# Tuning a minibinder against an Actinomycetota CsbD family protein

The target is a CsbD family protein from Actinomycetota, or possibly one domain of it: MGDDKSGPEEAVKGAVEGVKGKAKEVGGAVLGRDDLSREGQAQQDKADAQRDAGKKEAEAESARAGADAAEERQKKNQ

The starting binder has 69 residues: MMKDVALVEIVEDERSIVREIRRQRASRADHARFMRHLRASRAEVDKIGSPAARRASRLIAGLIEELSQ

Predicted starting complex, target first:
């Protein structure tokens, strides 16, 4: 079952993972290590997917909150 | 905390790469490229603002100095 931690904490995790992947990508390129560069690119792709998933979760949460608020307004008008 | 471990890993990965860049006597352009990465990495770490992040920032600054030599 998913962990719905706050957005700021998840954003820090995404940023850290991106930095680690970038270090490997750039380091691999500079050192001539294709294996390290490929690993770094994959890690960056994972970090990008994590950030995109978090953005979609935030959008879904906002939509649910809006629907809940509208439902509550309907109940009060009755 | 997970953030502290990840920050240590960033610094250790970057330190290892800096040492290898120097050992290989990589070109000045390669030094400059990784220095630019280190500066960007430091900037991201600084956004965290924790005591661990401040320590990591200082360590990254030292790595930048090593490459500038």
């Amino acid at each position: 079952m998913g962990d719905d931690k706050s957005g700021p904490e998840e954003a820090v995790k995404g940023a850290v993972e991106g930095v680690k992947g970038k270090a490997k990508e750039v380091g691999g390129a500079v050192l001539g290590r294709d294996d390290l560069s490929r690993e770094g690119q994959a890690q960056q792709d994972k970090a990008d997917a994590q950030r995109d998933a978090g953005k979609k979760e935030a959008e879904a949460e906002s939509a649910r909150a809006g629907a809940d608020a509208a439902e509550e307004r309907q109940k009060k008008n009755q | 905390m997970m953030k502290d471990v990840a920050l240590v890993e960033i610094v250790e990965d970057e330190r290892s790469i800096v040492r290898e860049i120097r050992r290989q006597r990589a070109s000045r352009a390669d030094h400059a490229r990784f220095m630019r990465h280190l500066r960007a990495s430091r900037a991201e770490v600084d956004k965290i603002g924790s005591p661990a992040a401040r320590r990591a920032s200082r360590l990254i600054a030292g790595l930048i100095e090593e490459l500038s030599q």

The site is a helical stretch of the target, roughly E9 to L31. It offers small and branched nonpolar residues (V12, V16, V19, A23, V26, G27, V30 and L31), flanked by lysines such as K20 and K22. Helices 1 and 2 of the binder lie against this strip, and binder E9 forms a salt bridge with target K20.

All structures and outcomes here are a model's predictions, plausible but untested by experiment. Each variant is built on the best design so far, the incumbent, and compared with it.

## 1. I21T+R33L

I21T+R33L makes binding far less likely, by the model. In the incumbent, I21 on helix 1 touches target V30, while R33 on helix 2 lies against target V26 and V30. The variant has no reliable bound pose. Threonine brings polarity to a nonpolar contact and leucine removes a charge, but their effects can't be separated here.

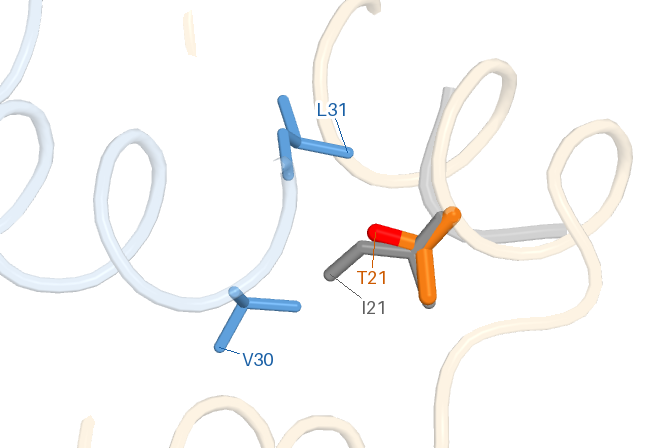
I21T, overlaid on the earlier design's pose, with the old side chain in gray, the new one in orange and target V30 and L31 in blue. Only one of the repeated predictions is pictured each time, with dashes for its possible hydrogen bonds; some don't hold up in repeat predictions, and the text doesn't count them.

## 2. R33Y

Predicted binding is weaker with R33Y. Arginine rests against target V26 and V30, whereas the tyrosine variant can't be placed with confidence. A rigid ring may follow these valines less well than a long, flexible chain.

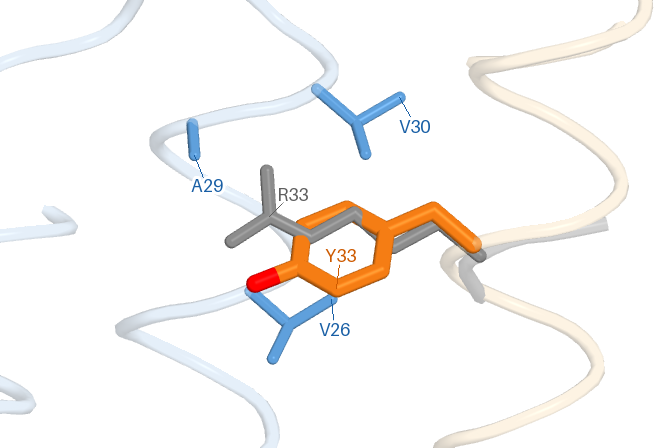
R33Y beside target V26, A29 and V30.

## 3. M1S

M1S is predicted to be helpful and joins the incumbent. Neither residue makes lasting contact with the target from this loop position at the binder's N terminus, so the contacts don't explain the gain.

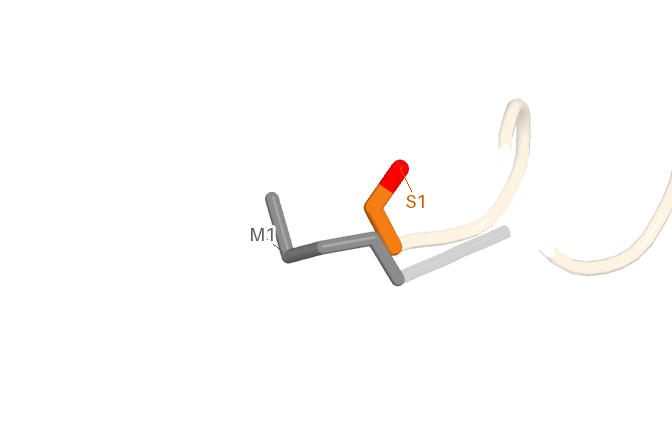
M1S, with no target residue near enough to draw.

## 4. H37F

H37F is a large predicted loss. On helix 2, H37 sits against target K22, A23 and V26, and with phenylalanine the model finds no convincing complex. This incumbent may tolerate a larger, nonpolar ring poorly at that spot.

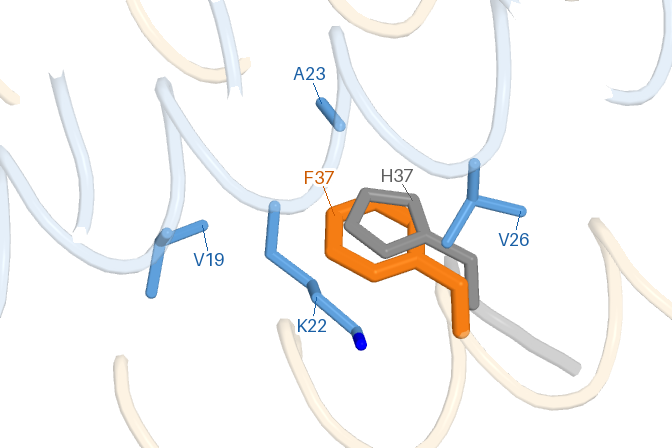
H37F with target V19, K22, A23 and V26.

## 5. H37W

With H37W, predicted binding is much weaker. Histidine's fit against target K22, A23 and V26 gives way to an uncertain pose. Tryptophan is bulkier still than phenylalanine, so crowding is a plausible cause in this background.

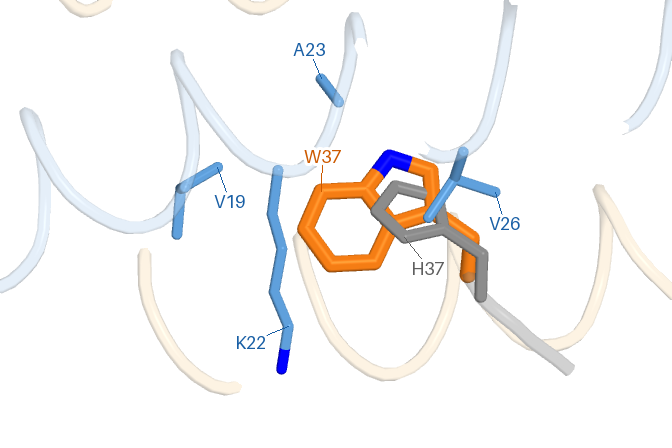
H37W facing target V19, K22, A23 and V26.

## 6. R33L+S41I

R33L+S41I is predicted to be very harmful. Both positions are on helix 2, where the incumbent's R33 contacts target V30 and S41 just grazes target V19. Hydrophobic replacements look reasonable opposite valines, yet no dependable pose results. Either mutation, or both, could be responsible.

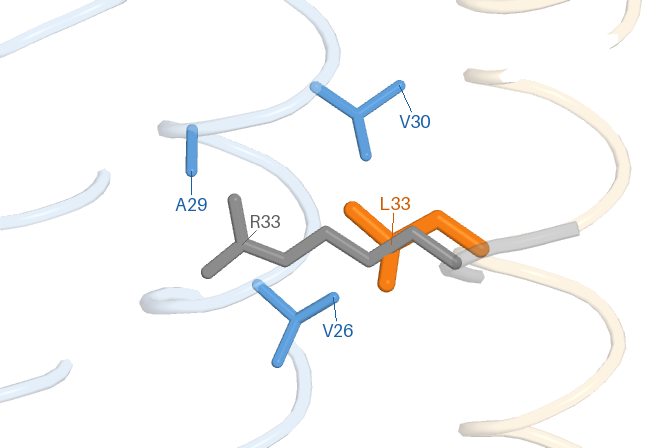
R33L near target V26, A29 and V30.

## 7. I21F

The I21F variant is much less likely to bind, by the model. Isoleucine nestles against target V30 and L31, while phenylalanine leaves the binder's placement unresolved. Both are hydrophobic, which suggests that size and shape matter at this end of the site.

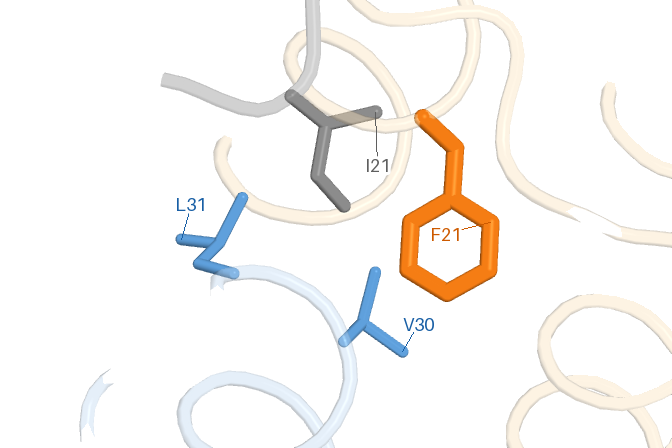
I21F next to target V30 and L31.

## 8. Q24K

Q24K is predicted to be harmless, but brings no gain and isn't kept. Glutamine and lysine alike only brush target L31 from helix 1, so the added charge probably has little to act on.

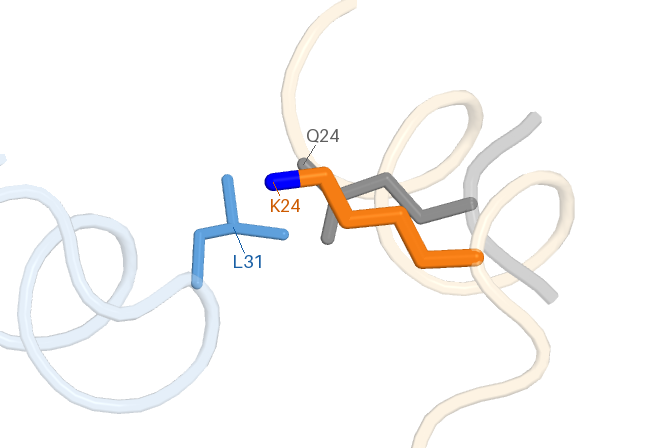
Q24K alongside target L31.

## 9. D30A

D30A weakens predicted binding sharply. The helix 2 aspartate contacts target V30, and the alanine variant has no trustworthy pose. Touching a valine doesn't explain a need for an acid. Aspartate might help organize the binder's own structure, though that is speculation.

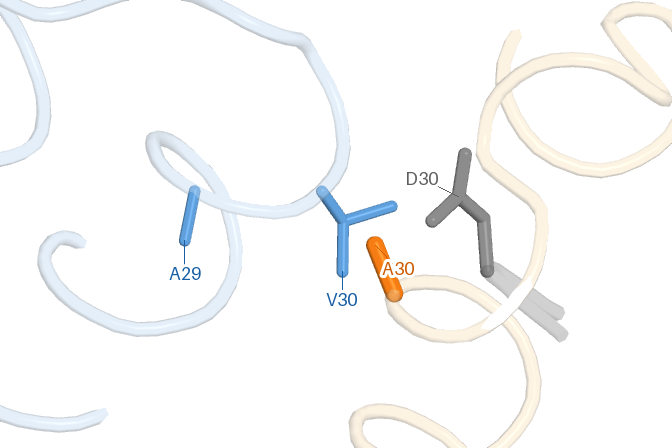
D30A, superposed on the earlier design's pose, with target A29 and V30.

## 10. R33F

A large predicted loss follows from R33F. Arginine's contact with target V30 is replaced by an arrangement the model can't settle. Together with R33Y, this suggests that aromatic rings are poor substitutes for arginine's flexibility or charge.

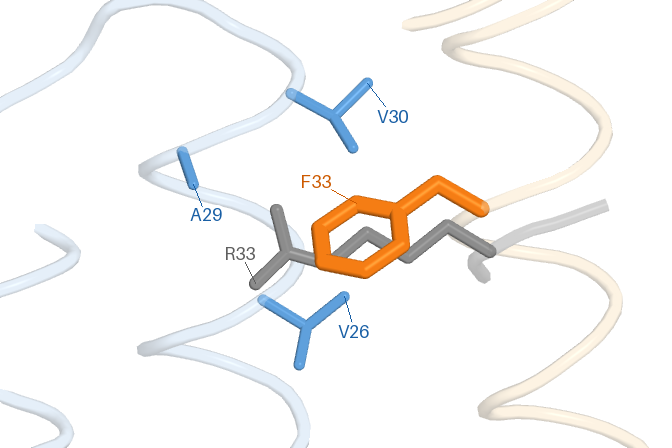
R33F opposite target V26, A29 and V30.

## 11. I10L+S41I

I10L+S41I leaves the design far less likely to bind, by the model. On helix 1, I10 meets target V16, V19 and K20, and S41 skims the same V19 from helix 2. The variant yields no credible pose, and this result alone can't assign the blame.

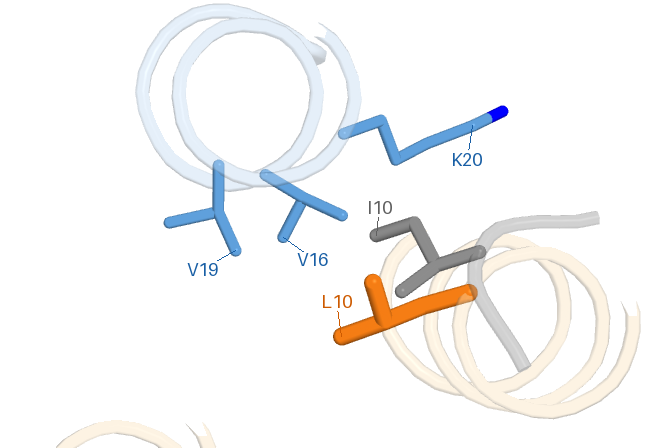
I10L in the double mutant, with target V16, V19 and K20.

## 12. I10L

Alone, I10L is a predicted gain and is carried forward. Leucine keeps isoleucine's contacts with target V16, V19 and K20. Elsewhere, binder L7 now reaches target V16 and binder I17 reaches target A23, although binder E9 comes near the like-charged target E17. Moving the side chain's branch away from the backbone may let helix 1 seat better.

This also points to S41I as the problem in variant 11, at least alongside L10. Isoleucine may be too bulky for the space near target V19.

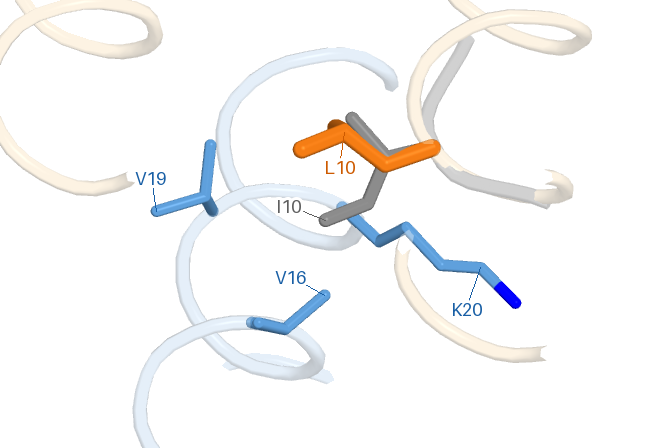
I10L alone, with target V16, V19 and K20.

## 13. K3G+E14D

K3G+E14D is predicted to be harmful. Both mutations shorten helix 1 side chains. Binder K3 lies against target V12, which glycine hardly reaches. Binder E14 lightly touches target V19 and A23, and aspartate retains only the faint A23 contact. Both replacements also favor helices less, so either packing or helix stability could suffer, through either mutation.

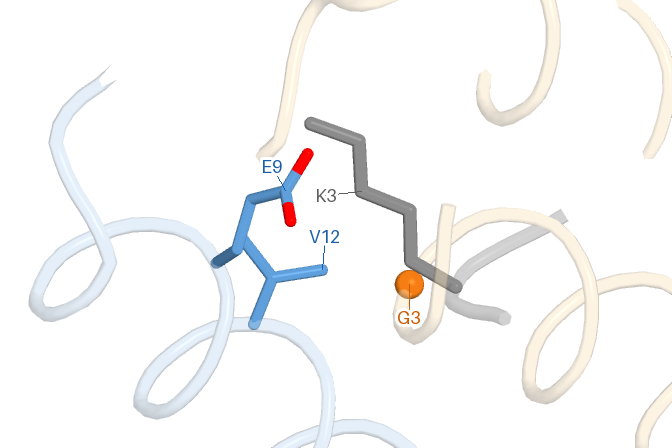
K3G near target E9 and V12.

## 14. K3V+A26K

Predicted binding is stronger with K3V+A26K, which becomes the incumbent. Valine keeps position 3's contact with target V12 and adds target K13. In the loop between the binder's helices, A26 has no stable partner, whereas lysine reaches target L31, presumably using its hydrocarbon stem. Packing thus extends at both ends of the site, but neither mutation can take the credit alone.

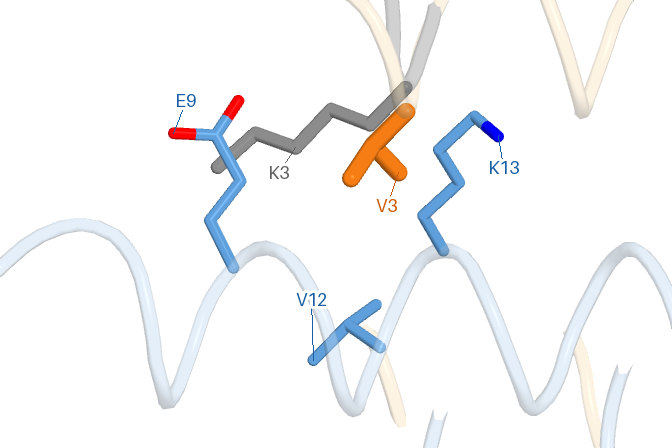
K3V with target E9, V12 and K13.

## 15. K26R

K26R leaves predicted binding about the same, so lysine stays. Arginine preserves the loop's contact with target L31 and adds a hydrogen bond to the backbone of target V30. That bond may do little more than replace one to water.

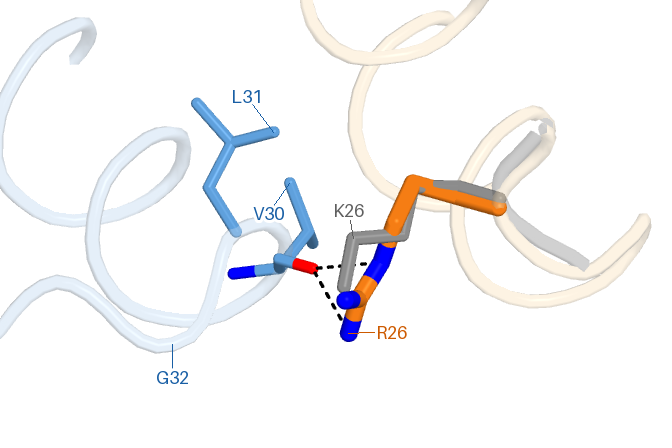
K26R beside target V30, L31 and G32.

## 16. D13I

By the model, D13I is neutral, and it isn't adopted. The helix 1 aspartate makes only glancing contact with target K20 and K24, while isoleucine settles against both. The extra packing may be offset by losing a negative charge near two lysines.

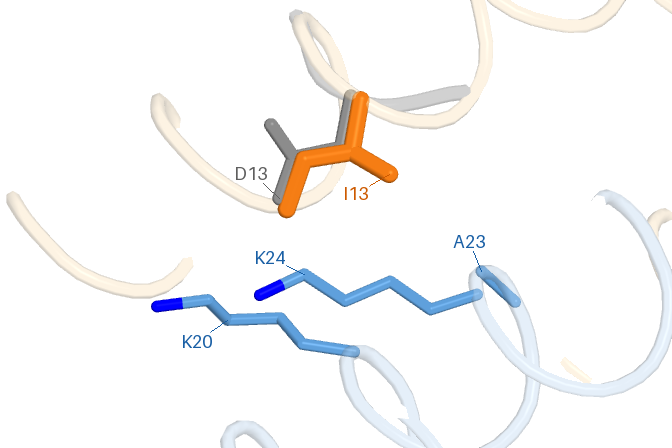
D13I with target K20, A23 and K24.

## 17. H37F

On the present incumbent, H37F is predicted to be harmless, though with no advantage it isn't kept. Phenylalanine retains histidine's contacts with target K22, A23 and V26 and adds V19.

The same mutation is a large predicted loss in variant 4, before I10L and K3V+A26K. Perhaps a binder better anchored elsewhere can accommodate the ring. A result in one background need not transfer to another.

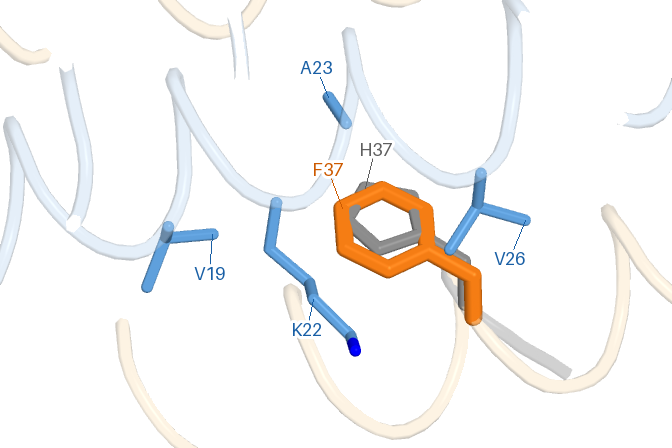
H37F against target V19, K22, A23 and V26.

## 18. H37Q

H37Q makes no appreciable difference to predicted binding, and histidine remains. Glutamine covers the same target residues, K22, A23 and V26, while binder E14 gains contact with target A23. In this background, position 37 apparently doesn't need a ring.

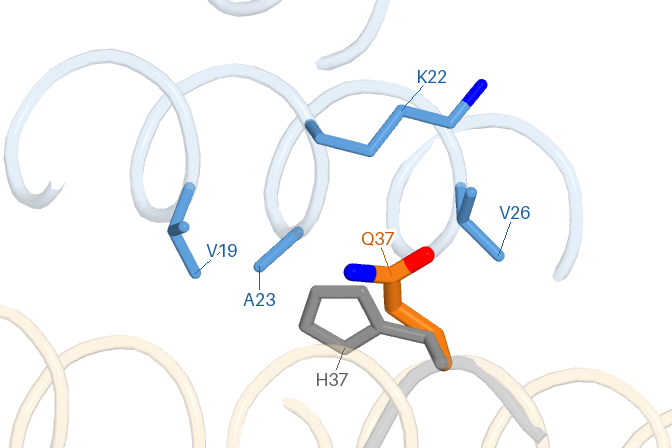
H37Q amid target V19, K22, A23 and V26.

## The best design and what the target wants

The best design is variant 14, which carries M1S+K3V+I10L+A26K and is far more likely to bind than the start, by the model.

Its sequence is: SMVDVALVELVEDERSIVREIRRQRKSRADHARFMRHLRASRAEVDKIGSPAARRASRLIAGLIEELSQ

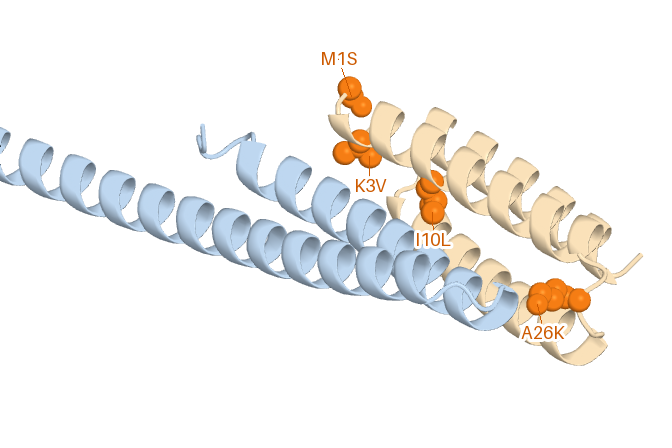
The whole final complex, with the target in pale blue, the binder in pale orange and side chains that differ from the start as orange spheres.

The predictions favor closely fitted packing along the target's nonpolar strip. In the confidently modelled final interface, binder M2, V3 and I48 cover the target's V12 and K13 end. Binder A6, L7 and L10 gather around target V16, with leucine preferred to isoleucine at position 10. Binder I17 and F34 cover the small target residues A23 and G27, and binder E9 pairs with target K20. Binder E44 joins L10 against target V19.

At the target's V30 and L31 end, the model favors keeping the binder's aliphatic I21 and charged D30 and R33, with E20 and the long loop residue K26 against target L31. Binder position 37 accepts histidine, glutamine or phenylalanine in the final background. Serine is preferred to methionine at position 1, for no visible interface reason.

On the binder, the predictions argue against aromatic rings at 21 and 33, alanine at 30, isoleucine at 41 and the shortening pair K3G+E14D. Tryptophan at 37 is also disfavored, though it is tried only in an earlier background. Extra contacts alone, as with K26R and D13I, don't guarantee stronger predicted binding.